The starting design is a 93-residue minibinder that lays its first two helices against a helix of the target, a DUF4913 domain-containing protein from Micromonosporaceae.

Target: MTSTDPDDLYDLDDVPASGPSRWAWRHADPGTAAALWLDLIDWVNWIVPRYELTGEAATIPPCWYRHPVAVEELTALMSAWQAAYHGKPQAPRDDLITWHDRWFWPSIDRLQTRAGWRSCIDGNSHQERKLRRWTPDPHMTSFVAQGPGPPHDPTV

Starting design: GDDDSSAGAQMILAMLEILKAALIAMKDQGDENSAAIKRVIRKILEYLQRFSDSDFEELGVDKDEVFDFLQEMLGAQNIREMEEAFERFRRSQ

The two are predicted to dock like this:
Amino acid sequence: MTSTDPDDLYDLDDVPASGPSRWAWRHADPGTAAALWLDLIDWVNWIVPRYELTGEAATIPPCWYRHPVAVEELTALMSAWQAAYHGKPQAPRDDLITWHDRWFWPSIDRLQTRAGWRSCIDGNSHQERKLRRWTPDPHMTSFVAQGPGPPHDPTV
Amino acid sequence: GDDDSSAGAQMILAMLEILKAALIAMKDQGDENSAAIKRVIRKILEYLQRFSDSDFEELGVDKDEVFDFLQEMLGAQNIREMEEAFERFRRSQ
Repeated sequence: MTSTDPDDLYDLDDVPASGPSRWAWRHADPGTAAALWLDLIDWVNWIVPRYELTGEAATIPPCWYRHPVAVEELTALMSAWQAAYHGKPQAPRDDLITWHDRWFWPSIDRLQTRAGWRSCIDGNSHQERKLRRWTPDPHMTSFVAQGPGPPHDPTV
Repeated sequence: GDDDSSAGAQMILAMLEILKAALIAMKDQGDENSAAIKRVIRKILEYLQRFSDSDFEELGVDKDEVFDFLQEMLGAQNIREMEEAFERFRRSQ
């Protein structure tokens, strides 16, 4: 007995039309998060050797999954990759070069400085970063309760 | 060689551990969304087709038993039945 149409594996009809994106980590339920991890791990395991992201020009270290910025950026890249490659007609398209030029390489370059993995690459093992603690400002509520002001004018 | 087999075995183990962690989290949160976890199981079944018999042998598990176990979970009616199937599979290994 067949329980699932193979062509519909990733386009399941039980995804709510108005709910959070299935690609979003924020508020992901356990099933959504598990599915994202499975796809992301598989995709990164492919993309790293495919684009030789193991050298001085660009590296994604093996500990990439411990770096939240990388997880968010790589998930977004994987989503955009699927939009460019999956289910497209056989006719020539420019989506593929657009993905490389507009999304992929700029994101890879950004990760080299924003993922916080420079010391991990240099040390050949994951190094926890010491980040300044960020907590919400308790004065924020009073500010927003005064009502929305005009946007801050950067020329004043 | 061994690095390739080791990587494949590691991925199989990661997929099963991700599934287990998802079931535990759903139980702890009272989440009864069987459809979401069944999507995960279907993804694992598709990914498992990419691995060799030697990848499964390295983990000490039989490929057919893993496949049968995941199919049993797909047929389950609720999260509790899925957990029971997972526990039976884990003990048989």

The binder's first helix covers target P30, A34, L38 and I41 with mostly nonpolar side chains. Its second helix shares that surface and adds salt bridges from K43 to target D39 and from R50 to target D42. All structures and effects on binding here are computed, not measured. Each round mutates the parent sequence, meaning the best design so far.

Would A25->R + V40->I hurt the binder's grip on the target?

Prediction: Yes, it would weaken binding greatly. In the first helix, R25 only grazes target P30, where alanine sat snugly. In the second, I40 keeps target G31 and A34 but loses A35. Either larger residue may crowd this close-fitting surface.

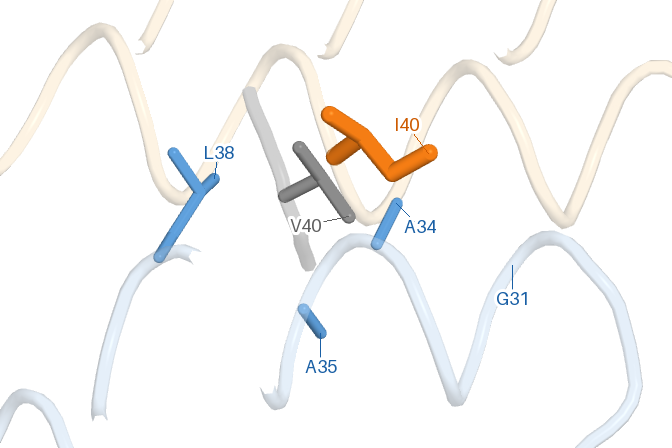
V40->I beside target G31, A34 and A35, with the old side chain gray, the new one orange and target residues blue. Only one of the repeated predictions is pictured each time, with dashes for its possible hydrogen bonds; the discussion ignores those that don't recur across predictions.

Does A14->L + E46->T confer improved recognition of the target?

Prediction: Yes, recognition improves, and this variant becomes the parent sequence. Neither original residue had a steady target contact. Now L14 reaches from the first helix to target I41, while T46 on the second brushes target T4. Added hydrophobic contact could help, as could shedding negative charge near an acidic target.

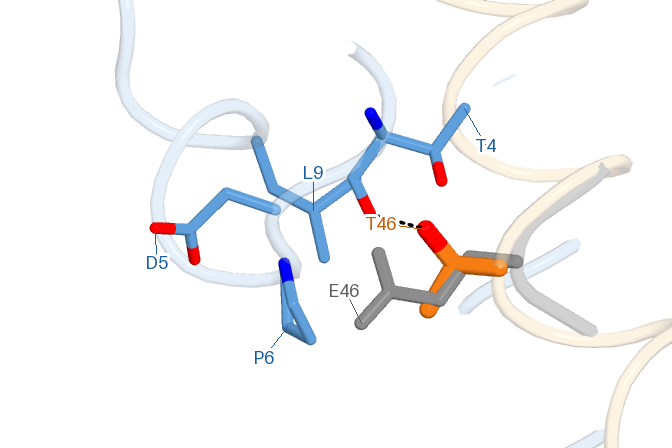
E46->T with target T4, D5, P6 and L9.

How does I18->M + R39->E + K43->R compare with the parent sequence in predicted affinity?

Prediction: It falls far short. Binder M18 adds target W37 to its contacts, and R43 preserves the salt bridge, while E39 loses arginine's faint contact with target D11 and D14. Reversing a charge near those aspartates may be costly, but the contacts do not clearly explain so large a drop.

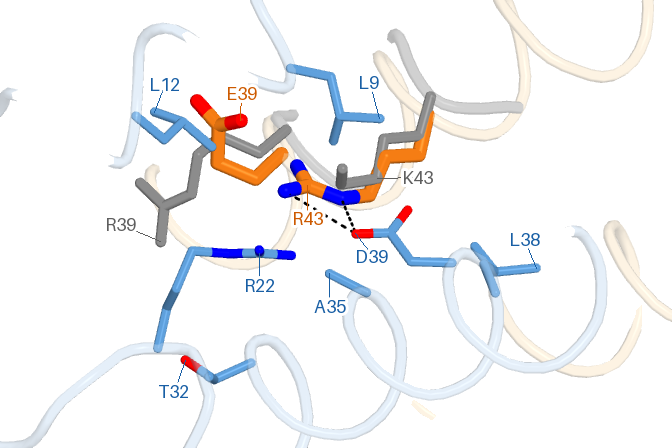
K43->R + R39->E with target R22, T32, A35 and D39.

Does A25->V + K43->G push the binder's affinity up or down?

Prediction: Sharply down. The variant cannot be placed reliably on the target, so its contacts are unknown. Glycine has no side chain to replace lysine's contact with target A35 or its bridge to D39, though valine near target P30 may also contribute.

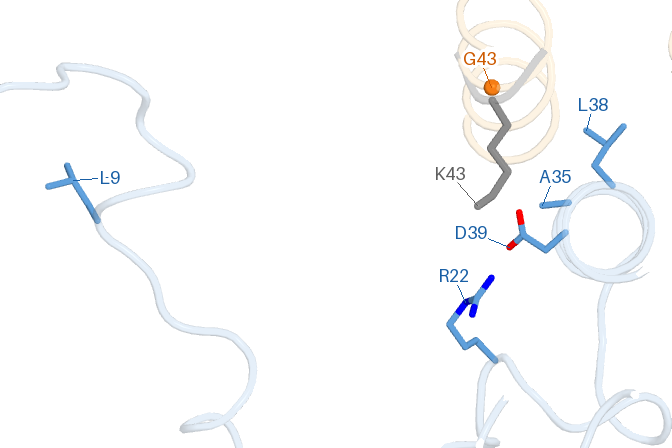
K43->G with target R22, A35 and D39.

Does the binder bind the target better with L14->F + R50->F?

Prediction: No, much worse. Binder F14 loses leucine's contact with target I41, and F50 trades the salt bridge to target D42 for contact with P6. The aromatic rings apparently do not make up for those lost interactions.

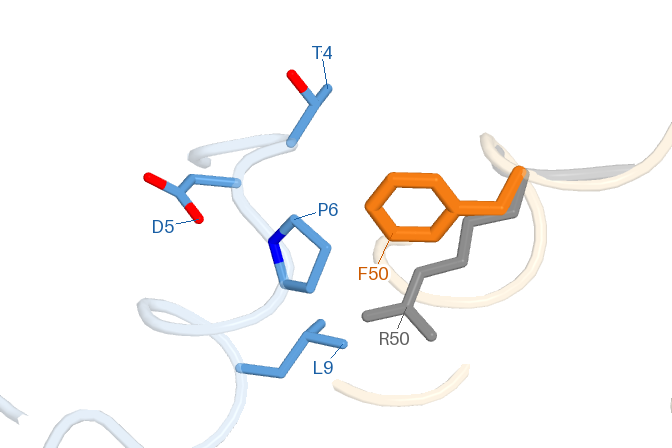
R50->F near target T4, P6 and L9, with the old binder laid onto the new pose.

Would A22->E + K43->I hurt the binder's grip on the target?

Prediction: Yes, severely, and no dependable bound arrangement emerges. Isoleucine cannot form lysine's salt bridge to target D39. Glutamate also brings bulk and charge to a first-helix position that only skimmed nonpolar target P30 and A34, so either mutation could be responsible.

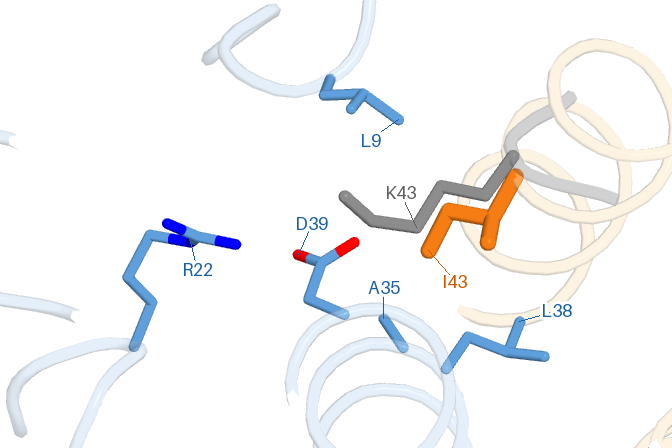
K43->I near target A35 and D39, with the variant laid onto the earlier design's pose.

Does A25->G + A36->S improve recognition of the target?

Prediction: Yes, and both mutations join the parent sequence. On the second helix, A36 only grazed target G31, whereas serine rests against it and hydrogen-bonds to target D29. Binder G25 eases away from target P30, M26 gains contact with target D29, and R39 hydrogen-bonds to target T32. The new polar contacts plausibly help, though neither mutation is tested alone.

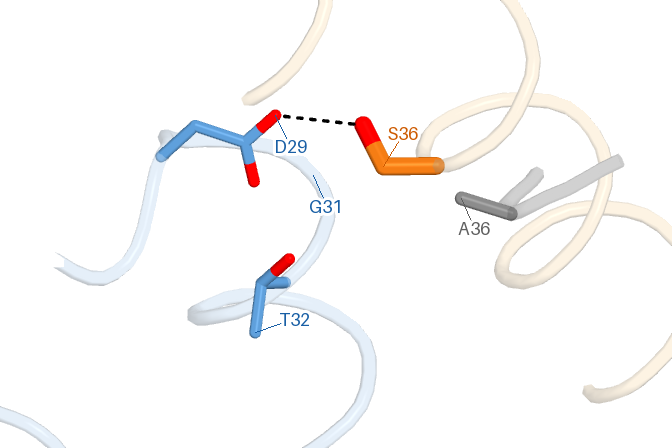
A36->S with target D29, G31 and T32.

How does the predicted affinity of Q29->M + R50->K compare with that of the parent sequence?

Prediction: It matches closely, and the parent sequence stays. Binder M29 covers target P30 as glutamine did, and K50 keeps the bridge to target D42. Either positive side chain seems adequate at position 50.

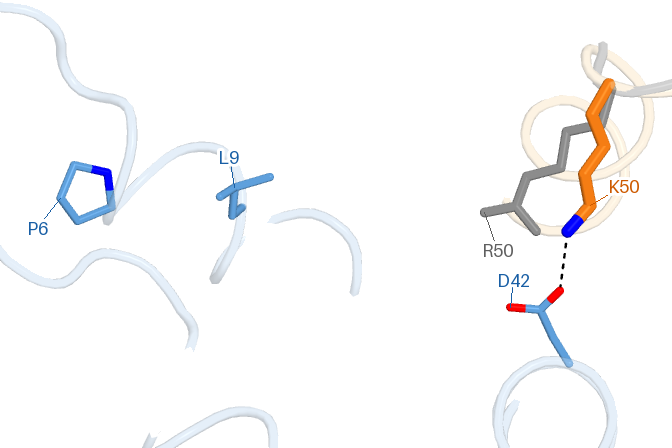
R50->K with target P6, L9 and D42.

Does M26->L + K43->T move affinity up or down?

Prediction: Down. Binder L26 retains methionine's contacts with target D29 and P30. The short, neutral T43 meets target L38 instead of A35 and D39, making the lost salt bridge the likelier cause.

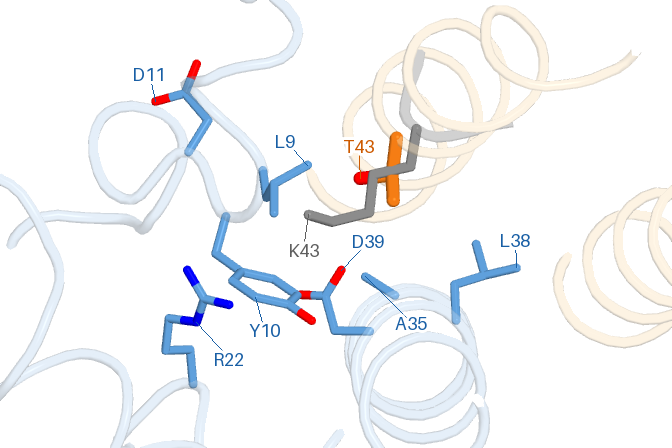
K43->T with target A35, L38 and D39.

Is binding better with V40->M + I44->V?

Prediction: No, worse. Binder M40 leaves target G31 and reaches L38. The shorter V44, one helical turn along, hardly meets that leucine, and binder I18 loses it too. Methionine may be intruding where the two isoleucines fitted well.

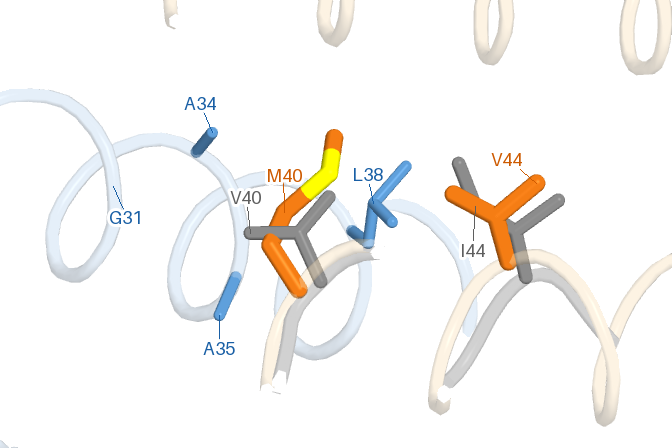
V40->M + I44->V with target G31, A34, A35 and L38.

Would M11->Q + R39->L + Q71->R loosen the binder's grip?

Prediction: No, binding should hold steady, and the parent sequence stays. Binder Q11 gives up only a marginal contact with target I41, and position 71, in the fourth helix, has no steady partner either way. Binder L39 exchanges a hydrogen bond to target T32 for nonpolar contact with A35, while binder R42 loses a bridge to target D14. Gains and losses may cancel.

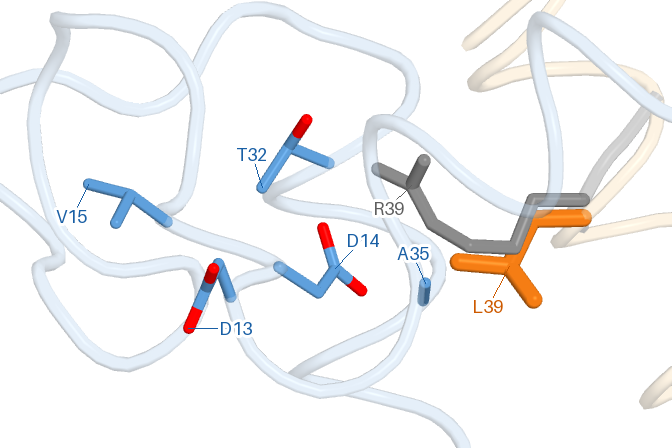
R39->L with target D14, T32 and A35.

Does M15->I + S36->G + K43->S confer improved recognition?

Prediction: No, recognition worsens greatly, with no trustworthy placement of the binder. The mutations remove the hydroxyl near target D29 and the charge paired with target D39, and reshape a side chain that lay against target L38. Their separate costs are unknown.

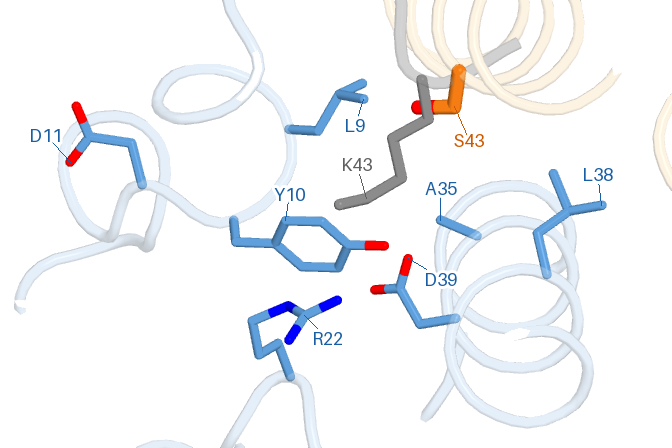
K43->S with target R22, A35, L38 and D39.

How does I37->N + V40->Y compare with the parent sequence in modelled affinity?

Prediction: It falls far below. Binder position 37 still just brushes target G31, while Y40 shifts from G31 toward L38. Binder M26 loses target D29 and P30, and binder Q29 also loses P30, suggesting that the bulky ring wedges this end of the interface open.

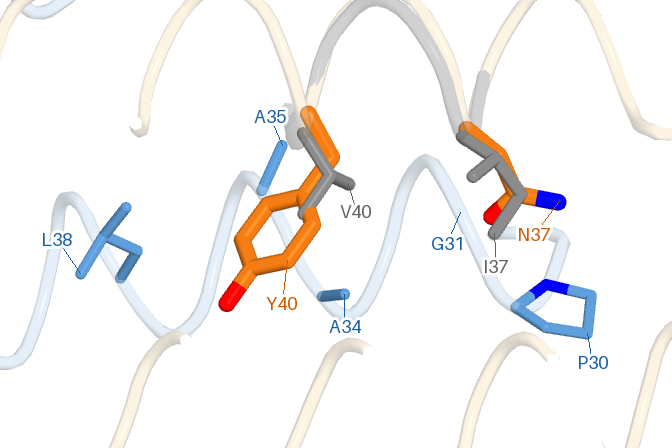
V40->Y + I37->N with target P30, G31, A34 and L38.

Which way does D31->N + V40->A + Q71->R push affinity?

Prediction: Up, and all three mutations enter the parent sequence. In the binder's loop, D31 placed a negative charge near target D29, whereas neutral N31 hydrogen-bonds to it. Binder A40 releases target G31 but keeps A34 and A35, and R71 makes no steady contact. Relieved repulsion and an easier fit are both plausible contributors.

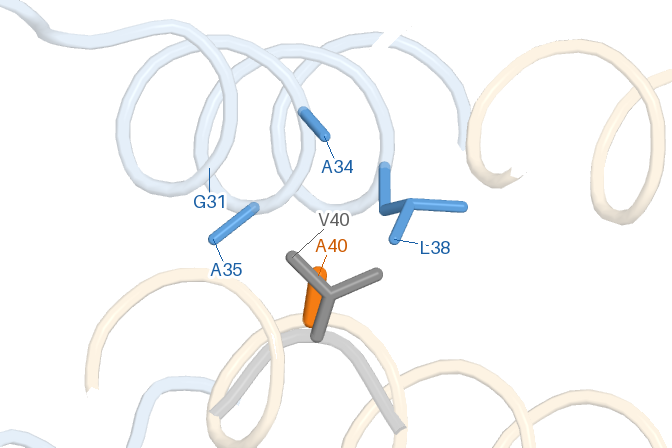
V40->A with target G31, A34, A35 and L38.

Does the binder hold the target better with I18->W + S36->K + K43->Y?

Prediction: No, far worse, and the complex is too uncertain to read contacts from. Binder I18 fitted against target A34 and L38, S36 bonded to target D29, and K43 paired with target D39. Larger replacements could disrupt all three sites.

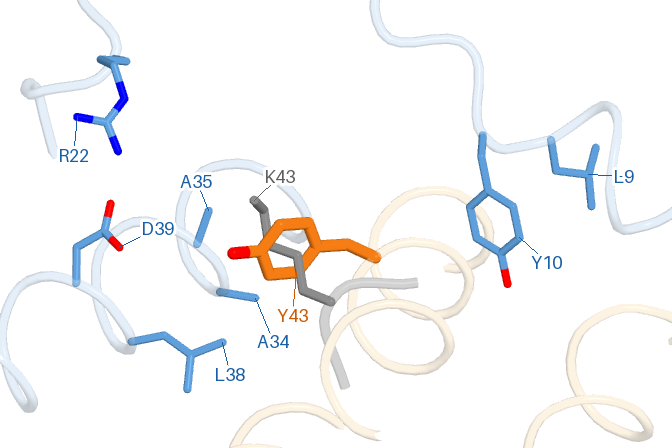
K43->Y with target A34, A35, L38 and D39.

Would N31->E + R39->F + A40->Q hurt the binder's grip?

Prediction: Yes, it would weaken binding sharply. Binder E31 loses the hydrogen bond to target D29 and restores a negative charge to the loop. Binder F39 swaps the bond to target T32 for contacts with D14, V15 and A35. The larger Q40 still meets target A34 and A35, but binder I18 loses target L38. Other new contacts with target L9 and D14 apparently cannot compensate.

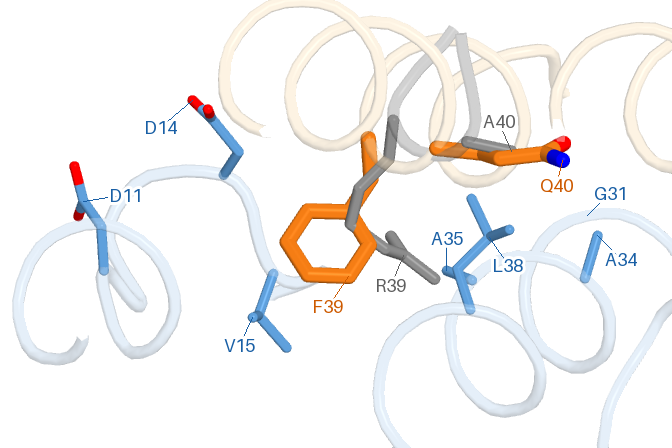
R39->F + A40->Q with target D14, V15, A34 and A35.

Does A22->Y + N33->D improve recognition of the target?

Prediction: No, recognition becomes much worse. Where alanine made only glancing contacts, Y22 lies against target P30, A33, A34 and W37, hydrogen-bonding to the last. Yet binder I18, M26 and Q29 each lose a contact, perhaps displaced by the ring. Binder D33 also puts a like charge in the loop near target D29.

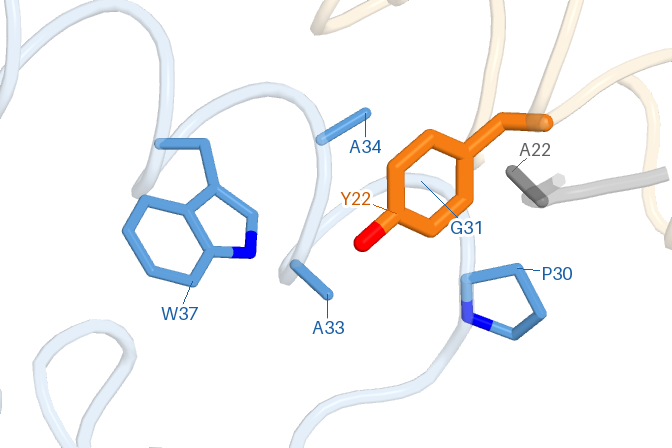
A22->Y with target P30, A33, A34 and W37.

How does A22->V + K43->E compare with the parent sequence in expected affinity?

Prediction: It falls far short, and no convincing binding position appears. Glutamate would probably repel target D39, which lysine attracted, while valine may crowd target P30, G31 and A34.

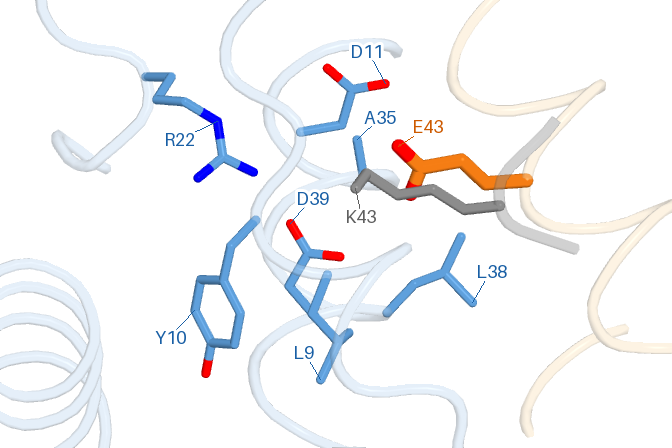
K43->E with target R22, A35 and D39.

The best design overall carries A14->L + A25->G + D31->N + A36->S + V40->A + E46->T + Q71->R. It is predicted to bind far better than the start, with a confidently modelled interface.

Final design: GDDDSSAGAQMILLMLEILKAALIGMKDQGNENSASIKRAIRKILTYLQRFSDSDFEELGVDKDEVFDFLREMLGAQNIREMEEAFERFRRSQ

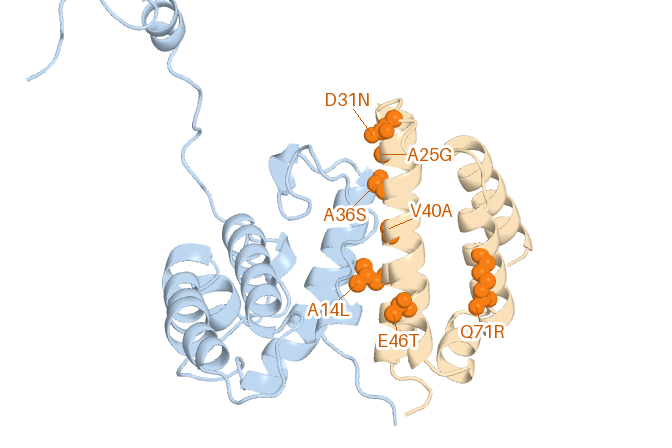
The final complex, with the target pale blue, the binder pale orange and side chains that differ from the start as orange spheres.

The predictions favor a binder that covers target A34, L38 and I41 with medium-sized hydrophobic side chains, here M11, L14, M15, I18 and I44, while binder M26 and Q29 cover target P30. They favor small residues at binder positions 22, 25 and 40, where every enlargement belongs to a losing variant. Near target D29, they prefer neutral hydrogen-bonding partners such as binder N31 and S36.

Along target D39 and D42, they favor lysine at binder position 43, a positive residue at 50, and the hydrogen-bonding Y47, which is never varied. Every round replacing K43 fares worse, even with arginine, although each also carries other mutations. The changes to avoid, by these predictions, are giving up that lysine, placing acidic residues near the target's aspartates, and adding bulk that gains contacts at the expense of those on target P30 and L38.